The target is a bacterial GntR C-terminal domain-containing protein: MHWTKEVFVTPFKEDLMEVANLRVLLECHALKLSIDNGDTDWEGNLVSAHHKLSSMEQKMLSGDDSQKEDWKRYDWEFHLALIEACGSRNLISLHSVLYDKYLRYQMLMLTHRGQEAADEHKKMLEAALDRNVEAATKTLTVHIEKGLEHTLAAF

The starting binder is a nanobody (VHH): QVQLVESGGGLVQPGGSLRLSCAASGFDFSGTFMNWVRQPPGKGLEWVSDISGFGLKKTYVDSVEGRFTIIRDNDKKMVYLQMTSLKTEDTAVYYCAKDDLGFGIGDLDHEGQGTQVTVSS

This is the structural model for those sequences.
Amino acid sequence: MHWTKEVFVTPFKEDLMEVANLRVLLECHALKLSIDNGDTDWEGNLVSAHHKLSSMEQKMLSGDDSQKEDWKRYDWEFHLALIEACGSRNLISLHSVLYDKYLRYQMLMLTHRGQEAADEHKKMLEAALDRNVEAATKTLTVHIEKGLEHTLAAF
Amino acid sequence: QVQLVESGGGLVQPGGSLRLSCAASGFDFSGTFMNWVRQPPGKGLEWVSDISGFGLKKTYVDSVEGRFTIIRDNDKKMVYLQMTSLKTEDTAVYYCAKDDLGFGIGDLDHEGQGTQVTVSS
Repeated sequence: MHWTKEVFVTPFKEDLMEVANLRVLLECHALKLSIDNGDTDWEGNLVSAHHKLSSMEQKMLSGDDSQKEDWKRYDWEFHLALIEACGSRNLISLHSVLYDKYLRYQMLMLTHRGQEAADEHKKMLEAALDRNVEAATKTLTVHIEKGLEHTLAAF
Repeated sequence: QVQLVESGGGLVQPGGSLRLSCAASGFDFSGTFMNWVRQPPGKGLEWVSDISGFGLKKTYVDSVEGRFTIIRDNDKKMVYLQMTSLKTEDTAVYYCAKDDLGFGIGDLDHEGQGTQVTVSS
């Protein structure tokens, strides 16, 4: 049996599409709840998480890929911080599973998305601090879909 | 330059169906939320529906939910509004609009002339 790239890639793409769809569904809901419930401590934690991620994004933009593990950690911590006030441990747990699977697909196929992703993270932070649920969830949706597009283009 | 061209409107009886089309150009279509808004006779603009760039998120105003379906085709750069179970209250000029993704989200950009939908017995 001779495997081709096309045969292997098709089930991969279907799973990634499903994971992205579930991320949008769960994370937008969790983000809404988090913005509704979050207090000043939540805001402080979110700003701190964004600062760490932003610092790492600048290093990766300069071509320094030696920081991939720290970038993965700070990216996860930022996305967790966004939804951490949602009031549901099960929702956070489900998000963690989907996020890890999505990130593994992204890391297998490509480098980071660069400045576009950094801009999206900043917009999400600003919308969350402004308690603007519509802006925050729309930006999160764009962020997930652009990541999906970027990963799919690498196949 | 951004261009949005609506078509597909017409005169239908209550309970009828129509499919509106919007041809888009001049911007990053697949990265942009697209919207339908409408203007009933003698009234202001009313938001109807939106769809995210890859269609993973769709929302509708309560009065059309279950009756209207927003659809997009990124290859053709088209947005559609499939309308069913039409009511006289749906009579309006319909516009497609792109979301100005980012800060100031309440400001929808609509450039087309719109397409007239008239629901009358």

The site is mostly helical. On the target, Ala20, Asn21 and Val24 form a patch beside Glu145, which lies in a helical stretch with Lys138, Thr141, Val142, Lys146 and Glu149. Numbering is sequential along each chain and follows no antibody scheme.

Every structure and outcome here is a computed prediction, not a laboratory measurement. Each variant is built from the baseline, the best design so far, and compared with it.

Problem. Binder Lys57 rests against target Cys28 and Thr141. I need a binder at least as good as the baseline. Does K57L clear that bar?

Solution. No, it is predicted to fall far short. No reliable bound arrangement emerges. Branched, nonpolar leucine may be a poor substitute for lysine's flexible chain and charged tip.

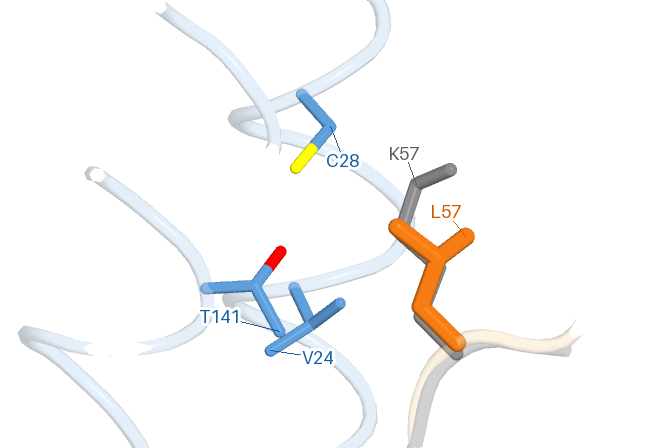
K57L is shown with the old side chain gray, the new one orange, and target Val24, Cys28 and Thr141 blue. These views use one predicted model apiece and draw its polar contacts as dashes; the text goes by what most predictions agree on, which may be fewer bonds.

Problem. Binder Leu56 touches target Ala20, Asn21, Val24 and Glu145, with a backbone hydrogen bond to the last. Binder Phe103 has no consistent partner. Could L56F+F103G boost affinity?

Solution. Yes, predicted binding improves, and this becomes the baseline. Phe56 keeps leucine's contacts and reaches target Leu148, while binder Phe54 gains target Met17 and Leu148. Gly103 just grazes target Glu134. The larger ring at 56 plausibly fills the patch better, but this variant cannot divide the credit between its mutations.

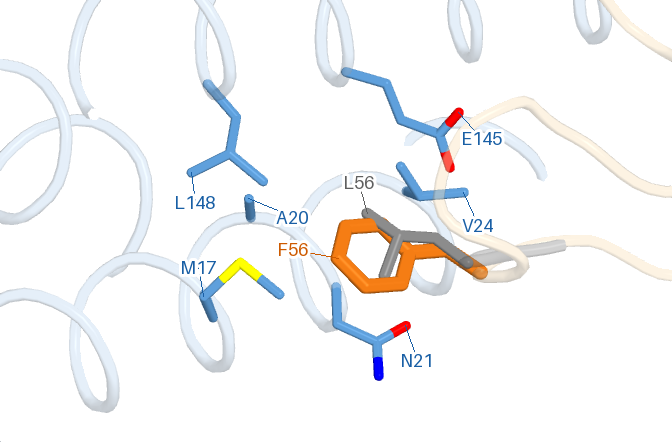
L56F is shown with target Met17, Ala20, Asn21, Val24, Glu145 and Leu148.

Problem. Binder Phe54 lies against target Met17, Glu145, Leu148 and Glu149, with a backbone hydrogen bond to Glu145. How does F54K affect recognition?

Solution. Predicted recognition suffers greatly. Lys54 retains only the Glu145 interactions, and binder Asp28 loses its salt bridge to target Lys146. Despite the nearby glutamates, a broad hydrophobic face seems more useful here than a positive charge.

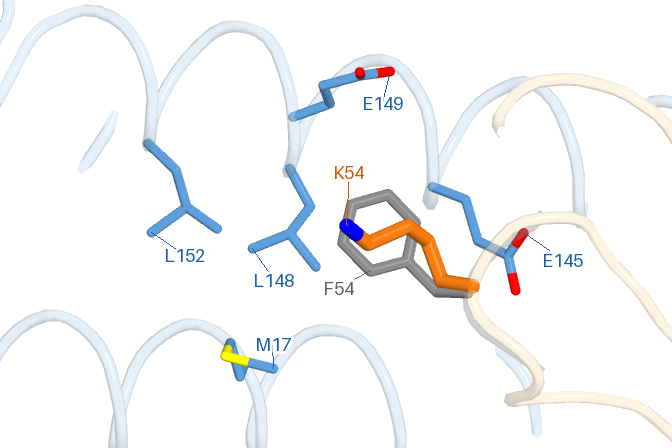
F54K is shown with target Met17, Glu145, Leu148, Glu149 and Leu152.

Problem. Binder Ser52 hydrogen-bonds to target Glu145. Where does S52F stand relative to the baseline?

Solution. Far behind in the prediction, with no convincing placement on the target. Phenylalanine removes the hydroxyl and probably crowds the spot where the binder's loop closes around target Glu145.

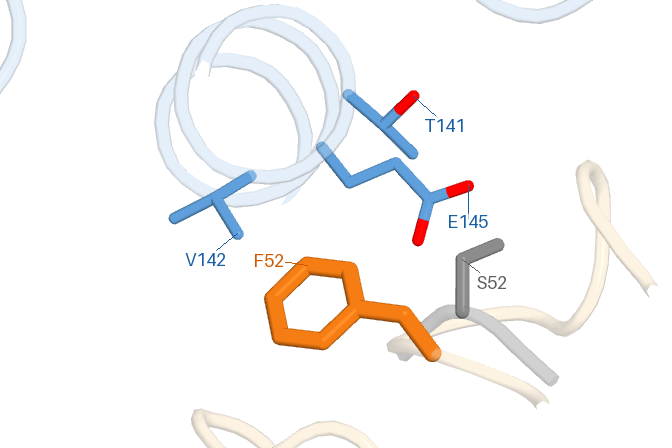
S52F is shown with target Thr141, Val142 and Glu145.

Problem. Binder Gly31 brushes target Val142 and Lys146, and binder Gly53 makes a backbone hydrogen bond to target Glu145. Is G31F+G53K beneficial, detrimental or neutral?

Solution. Strongly detrimental, as modelled. The complex is too uncertain to assign contacts. Either new side chain could obstruct a close approach or strain a backbone shape that glycine allows, so neither can be singled out.

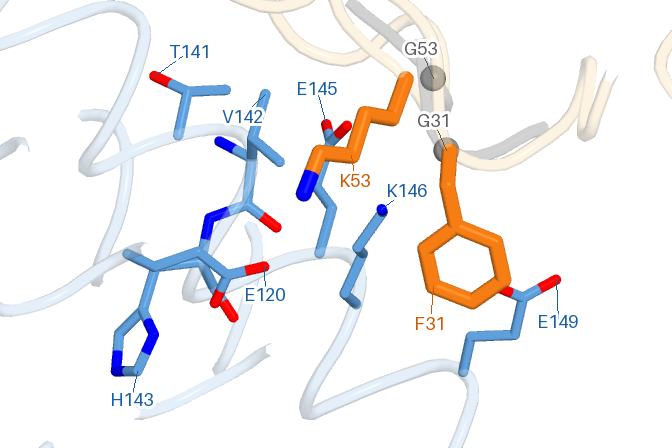
G31F+G53K is laid onto the baseline's pose, with target residues including Val142, Glu145, Lys146 and Glu149.

Problem. Binder Gly31 only skims target Val142 and Lys146, as binder Gly103 does target Glu134. Would G31W+G103R make a stronger or weaker binder?

Solution. Much weaker, by prediction. Trp31 lies against target Lys146 and Glu149 and hydrogen-bonds to the latter, while Arg103 finds no lasting partner. Binder Asp28 loses its salt bridge to target Lys146, and binder Ser30 its hydrogen bond to target Glu149. Tryptophan may displace these polar interactions, though arginine could share the blame.

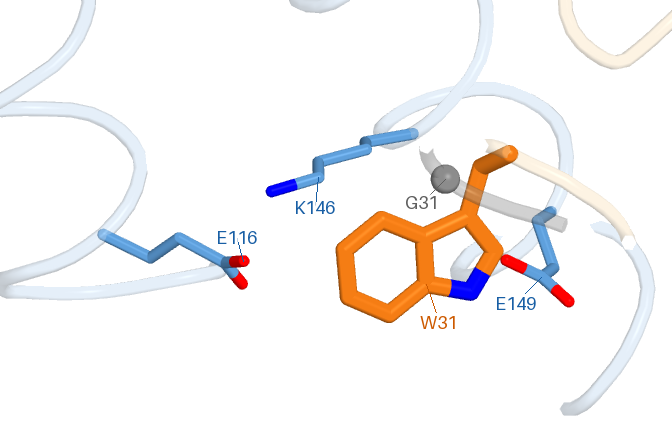
G31W is shown with target Glu116, Lys146 and Glu149.

Problem. Binder Asp100 makes no persistent contact with the target. Does D100N at least match the baseline?

Solution. Yes, it is predicted to surpass it and is carried forward. Asn100 makes a backbone hydrogen bond to target Lys123, and binder Gly102 gains one to target Asn132, although binder Asp50 now sits near the like charge of target Glu134. Since the new bonds involve backbone, removing the charge may help indirectly, by letting the loop settle differently.

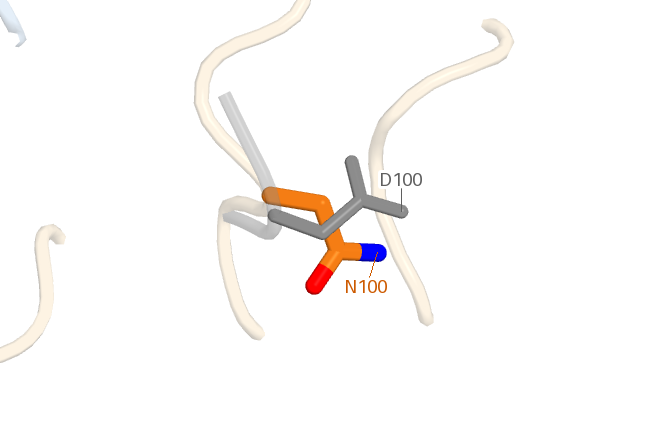
D100N is shown with no target residue close enough to draw.

Problem. Binder Phe56 now contacts target Met17, Ala20, Asn21, Val24, Glu145 and Leu148. Could F56I boost affinity?

Solution. No, it is expected to reduce binding. Ile56 keeps the backbone hydrogen bond to target Glu145 and much of the packing, but misses Met17 and Leu148. Elsewhere, binder Lys57 gains target Val24, and binder Leu101 loses target Val142. Isoleucine is hydrophobic but apparently too short to span the patch.

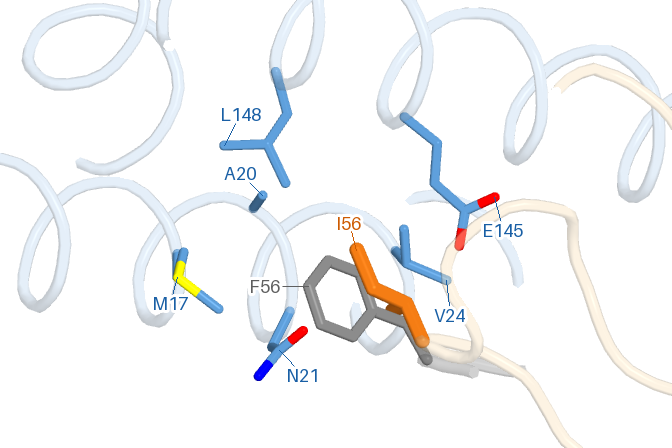
F56I is shown with target Met17, Ala20, Asn21, Val24, Glu145 and Leu148.

Problem. Binder Gly55 has only glancing contact with target Glu145. What does G55S do to recognition?

Solution. Modelled recognition suffers badly, and no dependable complex appears. Glycine can adopt backbone angles that are costly for other residues, and the turn between binder Phe54 and Phe56 may need that freedom.

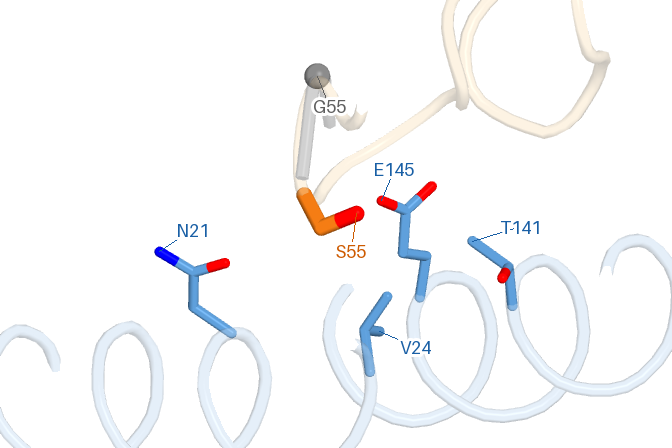
G55S is laid onto the baseline's pose, with target Asn21, Val24, Thr141 and Glu145.

Problem. Binder Lys58 has no regular partner on the target. Where does K58I stand against the baseline?

Solution. Ahead in predicted binding, so it becomes the baseline. Ile58 has no regular partner either, and the contacts do not explain the gain. One possibility is that isoleucine, which favors beta strands, steadies the segment following the binding loop.

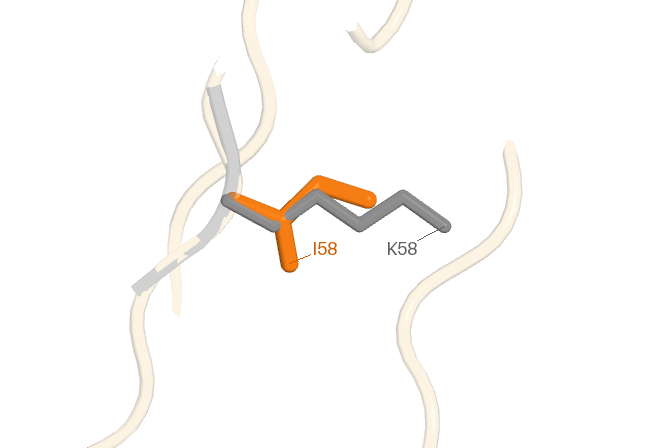
K58I is shown with no target residue near enough to draw.

Problem. Binder Ser52 still hydrogen-bonds to target Glu145. Choose one label for S52K: beneficial, detrimental or neutral.

Solution. Severely detrimental in the prediction, which yields no trustworthy binding geometry. Lysine could in principle pair with glutamate, yet it fails as phenylalanine does. Both results suggest a position with room only for a small side chain.

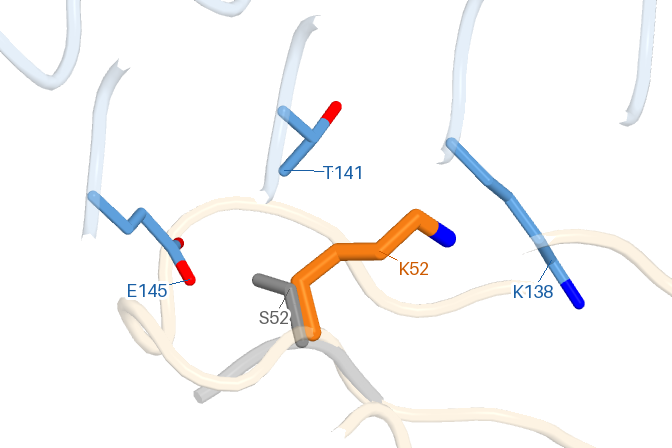
S52K is laid onto the baseline's pose, with target Lys138, Thr141 and Glu145.

Problem. Binder Asp50 forms a salt bridge with target Lys138 and lies near negatively charged target Glu134. Would D50E give a stronger or weaker binder?

Solution. A far weaker one, as computed. Glu50 keeps the bridge and is no longer close to target Glu134, but binder Gly102 loses its backbone hydrogen bond to target Asn132. The extra methylene may shift this side of the interface, though the contacts only partly explain so large a drop.

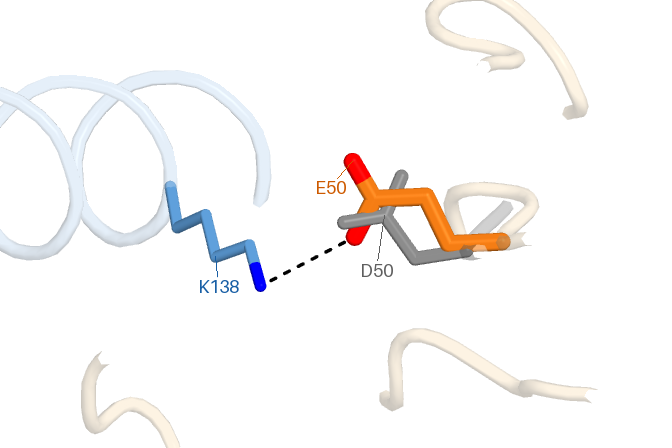
D50E is shown with target Lys138.

Problem. Binder Phe54 covers target Met17, Glu145, Leu148, Glu149 and Leu152, while binder Leu101 meets target Lys138 and Val142. Is F54L+L101G at least as good as the baseline?

Solution. No, it is predicted to fall short. Leu54 keeps its backbone hydrogen bond but contacts only target Glu145 and Glu149, and Gly101 merely brushes target Ala135. Binder Phe56 loses target Met17, while binder Asp28 is no longer near the like charge of target Glu149. Both mutations remove nonpolar packing, so either could account for the decline.

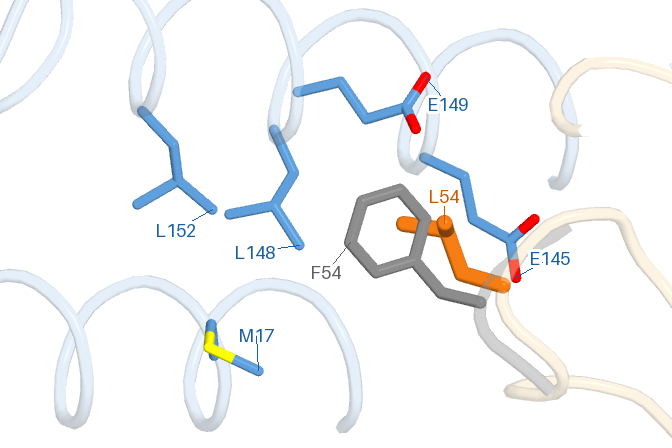
F54L is shown with target Met17, Glu145, Leu148, Glu149 and Leu152.

Problem. Binder Gly103 lightly touches target Asn132, Glu134 and Ala135. Could G103F, which restores the starting residue, raise affinity?

Solution. No, predicted binding falls. Phe103 settles against target Asn132 and Ala135, but binder Gly102 loses its backbone hydrogen bond to Asn132. Glycine at 103 is thus preferred on this baseline, perhaps because it lets the loop bend into position for that bond.

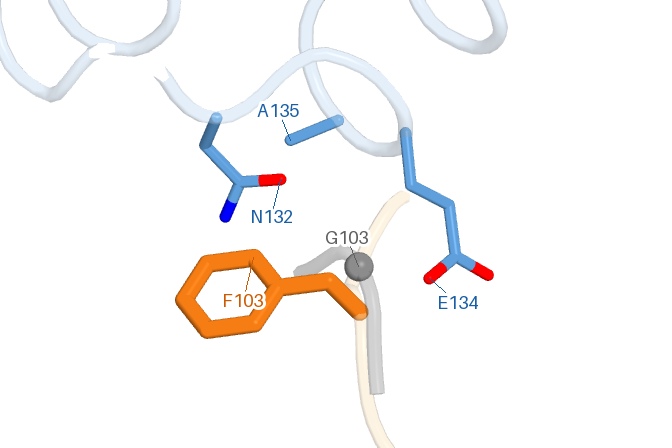
G103F is shown with target Asn132, Glu134 and Ala135.

Problem. Binder Phe56 touches the target's polar Asn21 and Glu145 as well as its nonpolar Met17, Ala20, Val24 and Leu148. How does F56N affect recognition?

Solution. Computed recognition suffers sharply. Asn56 hydrogen-bonds to target Asn21 and Glu145 and still touches Val24, but gives up Met17, Ala20 and Leu148. Binder Phe54 also loses target Met17. The new bonds probably cannot repay the lost hydrophobic burial, since polar groups must shed water to form them.

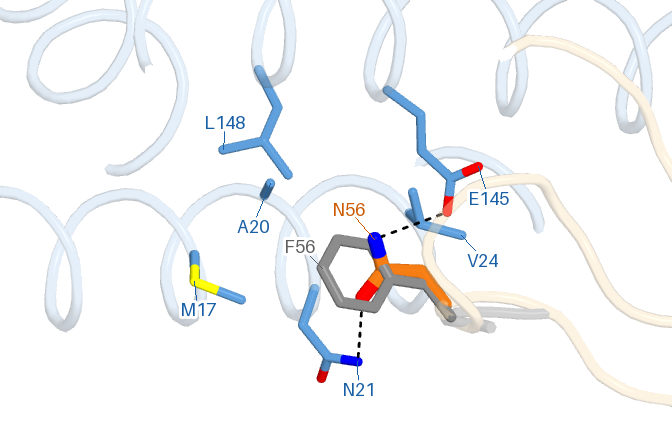
F56N is shown with target Met17, Ala20, Asn21, Val24, Glu145 and Leu148.

Problem. Binder Phe56 spans that same patch, with a backbone hydrogen bond to target Glu145. Where does F56R stand relative to the baseline?

Solution. Far behind in modelled binding. Arg56 adds a salt bridge to target Glu145 and a hydrogen bond to Asn21, but loses Met17, Ala20 and Leu148. Binder Phe54 loses target Met17, and binder Ser30 its bond to target Glu149. Binder Asp99 nears the like charge of target Glu134, as binder Asp28 leaves that of target Glu149. Again, polar gains seem unable to replace nonpolar coverage.

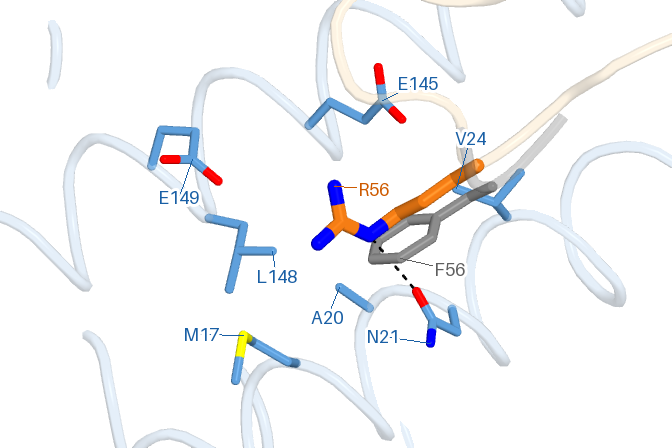
F56R is shown with target Met17, Ala20, Asn21, Val24, Glu145, Leu148 and Glu149.

The best design overall carries L56F+K58I+D100N+F103G. It has a confidently modelled interface and is predicted to bind far better than the start.

Its sequence is: QVQLVESGGGLVQPGGSLRLSCAASGFDFSGTFMNWVRQPPGKGLEWVSDISGFGFKITYVDSVEGRFTIIRDNDKKMVYLQMTSLKTEDTAVYYCAKDNLGGGIGDLDHEGQGTQVTVSS

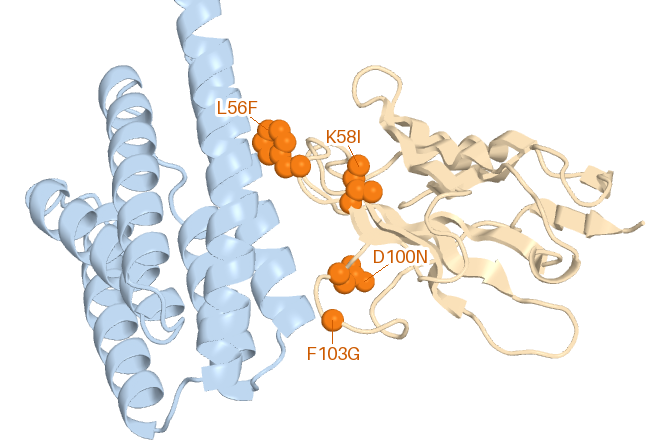
The whole final complex is shown with the target pale blue, the binder pale orange, and side chains that differ from the start as orange spheres.

Against this target, the predictions favor a binder loop that holds target Glu145 through Ser52 and backbone hydrogen bonds from positions 53, 54 and 56. They favor small Ser52, flexible Gly55 and lysine over leucine at 57. Phenylalanines at 54 and 56 together cover the target's Met17, Ala20, Val24, Leu148 and Leu152.

Around that core, the preferred design sets binder Phe33 and Leu101 against target Lys138 and Val142. It pairs binder Asp50 and Asp99 with target Lys138, binder Asp28 with target Lys146, and binder Ser30 with target Glu149. Binder Ile58, Asn100 and Gly103 are also favored, the last two possibly because they help Gly102 reach target Asn132.

The predictions argue against bulk at binder position 52, a longer acid at 50, and smaller or polar replacements for the two rings, even where these add a hydrogen bond or salt bridge. Large side chains at 31 and 53 also warrant caution, although they appear only in paired mutations.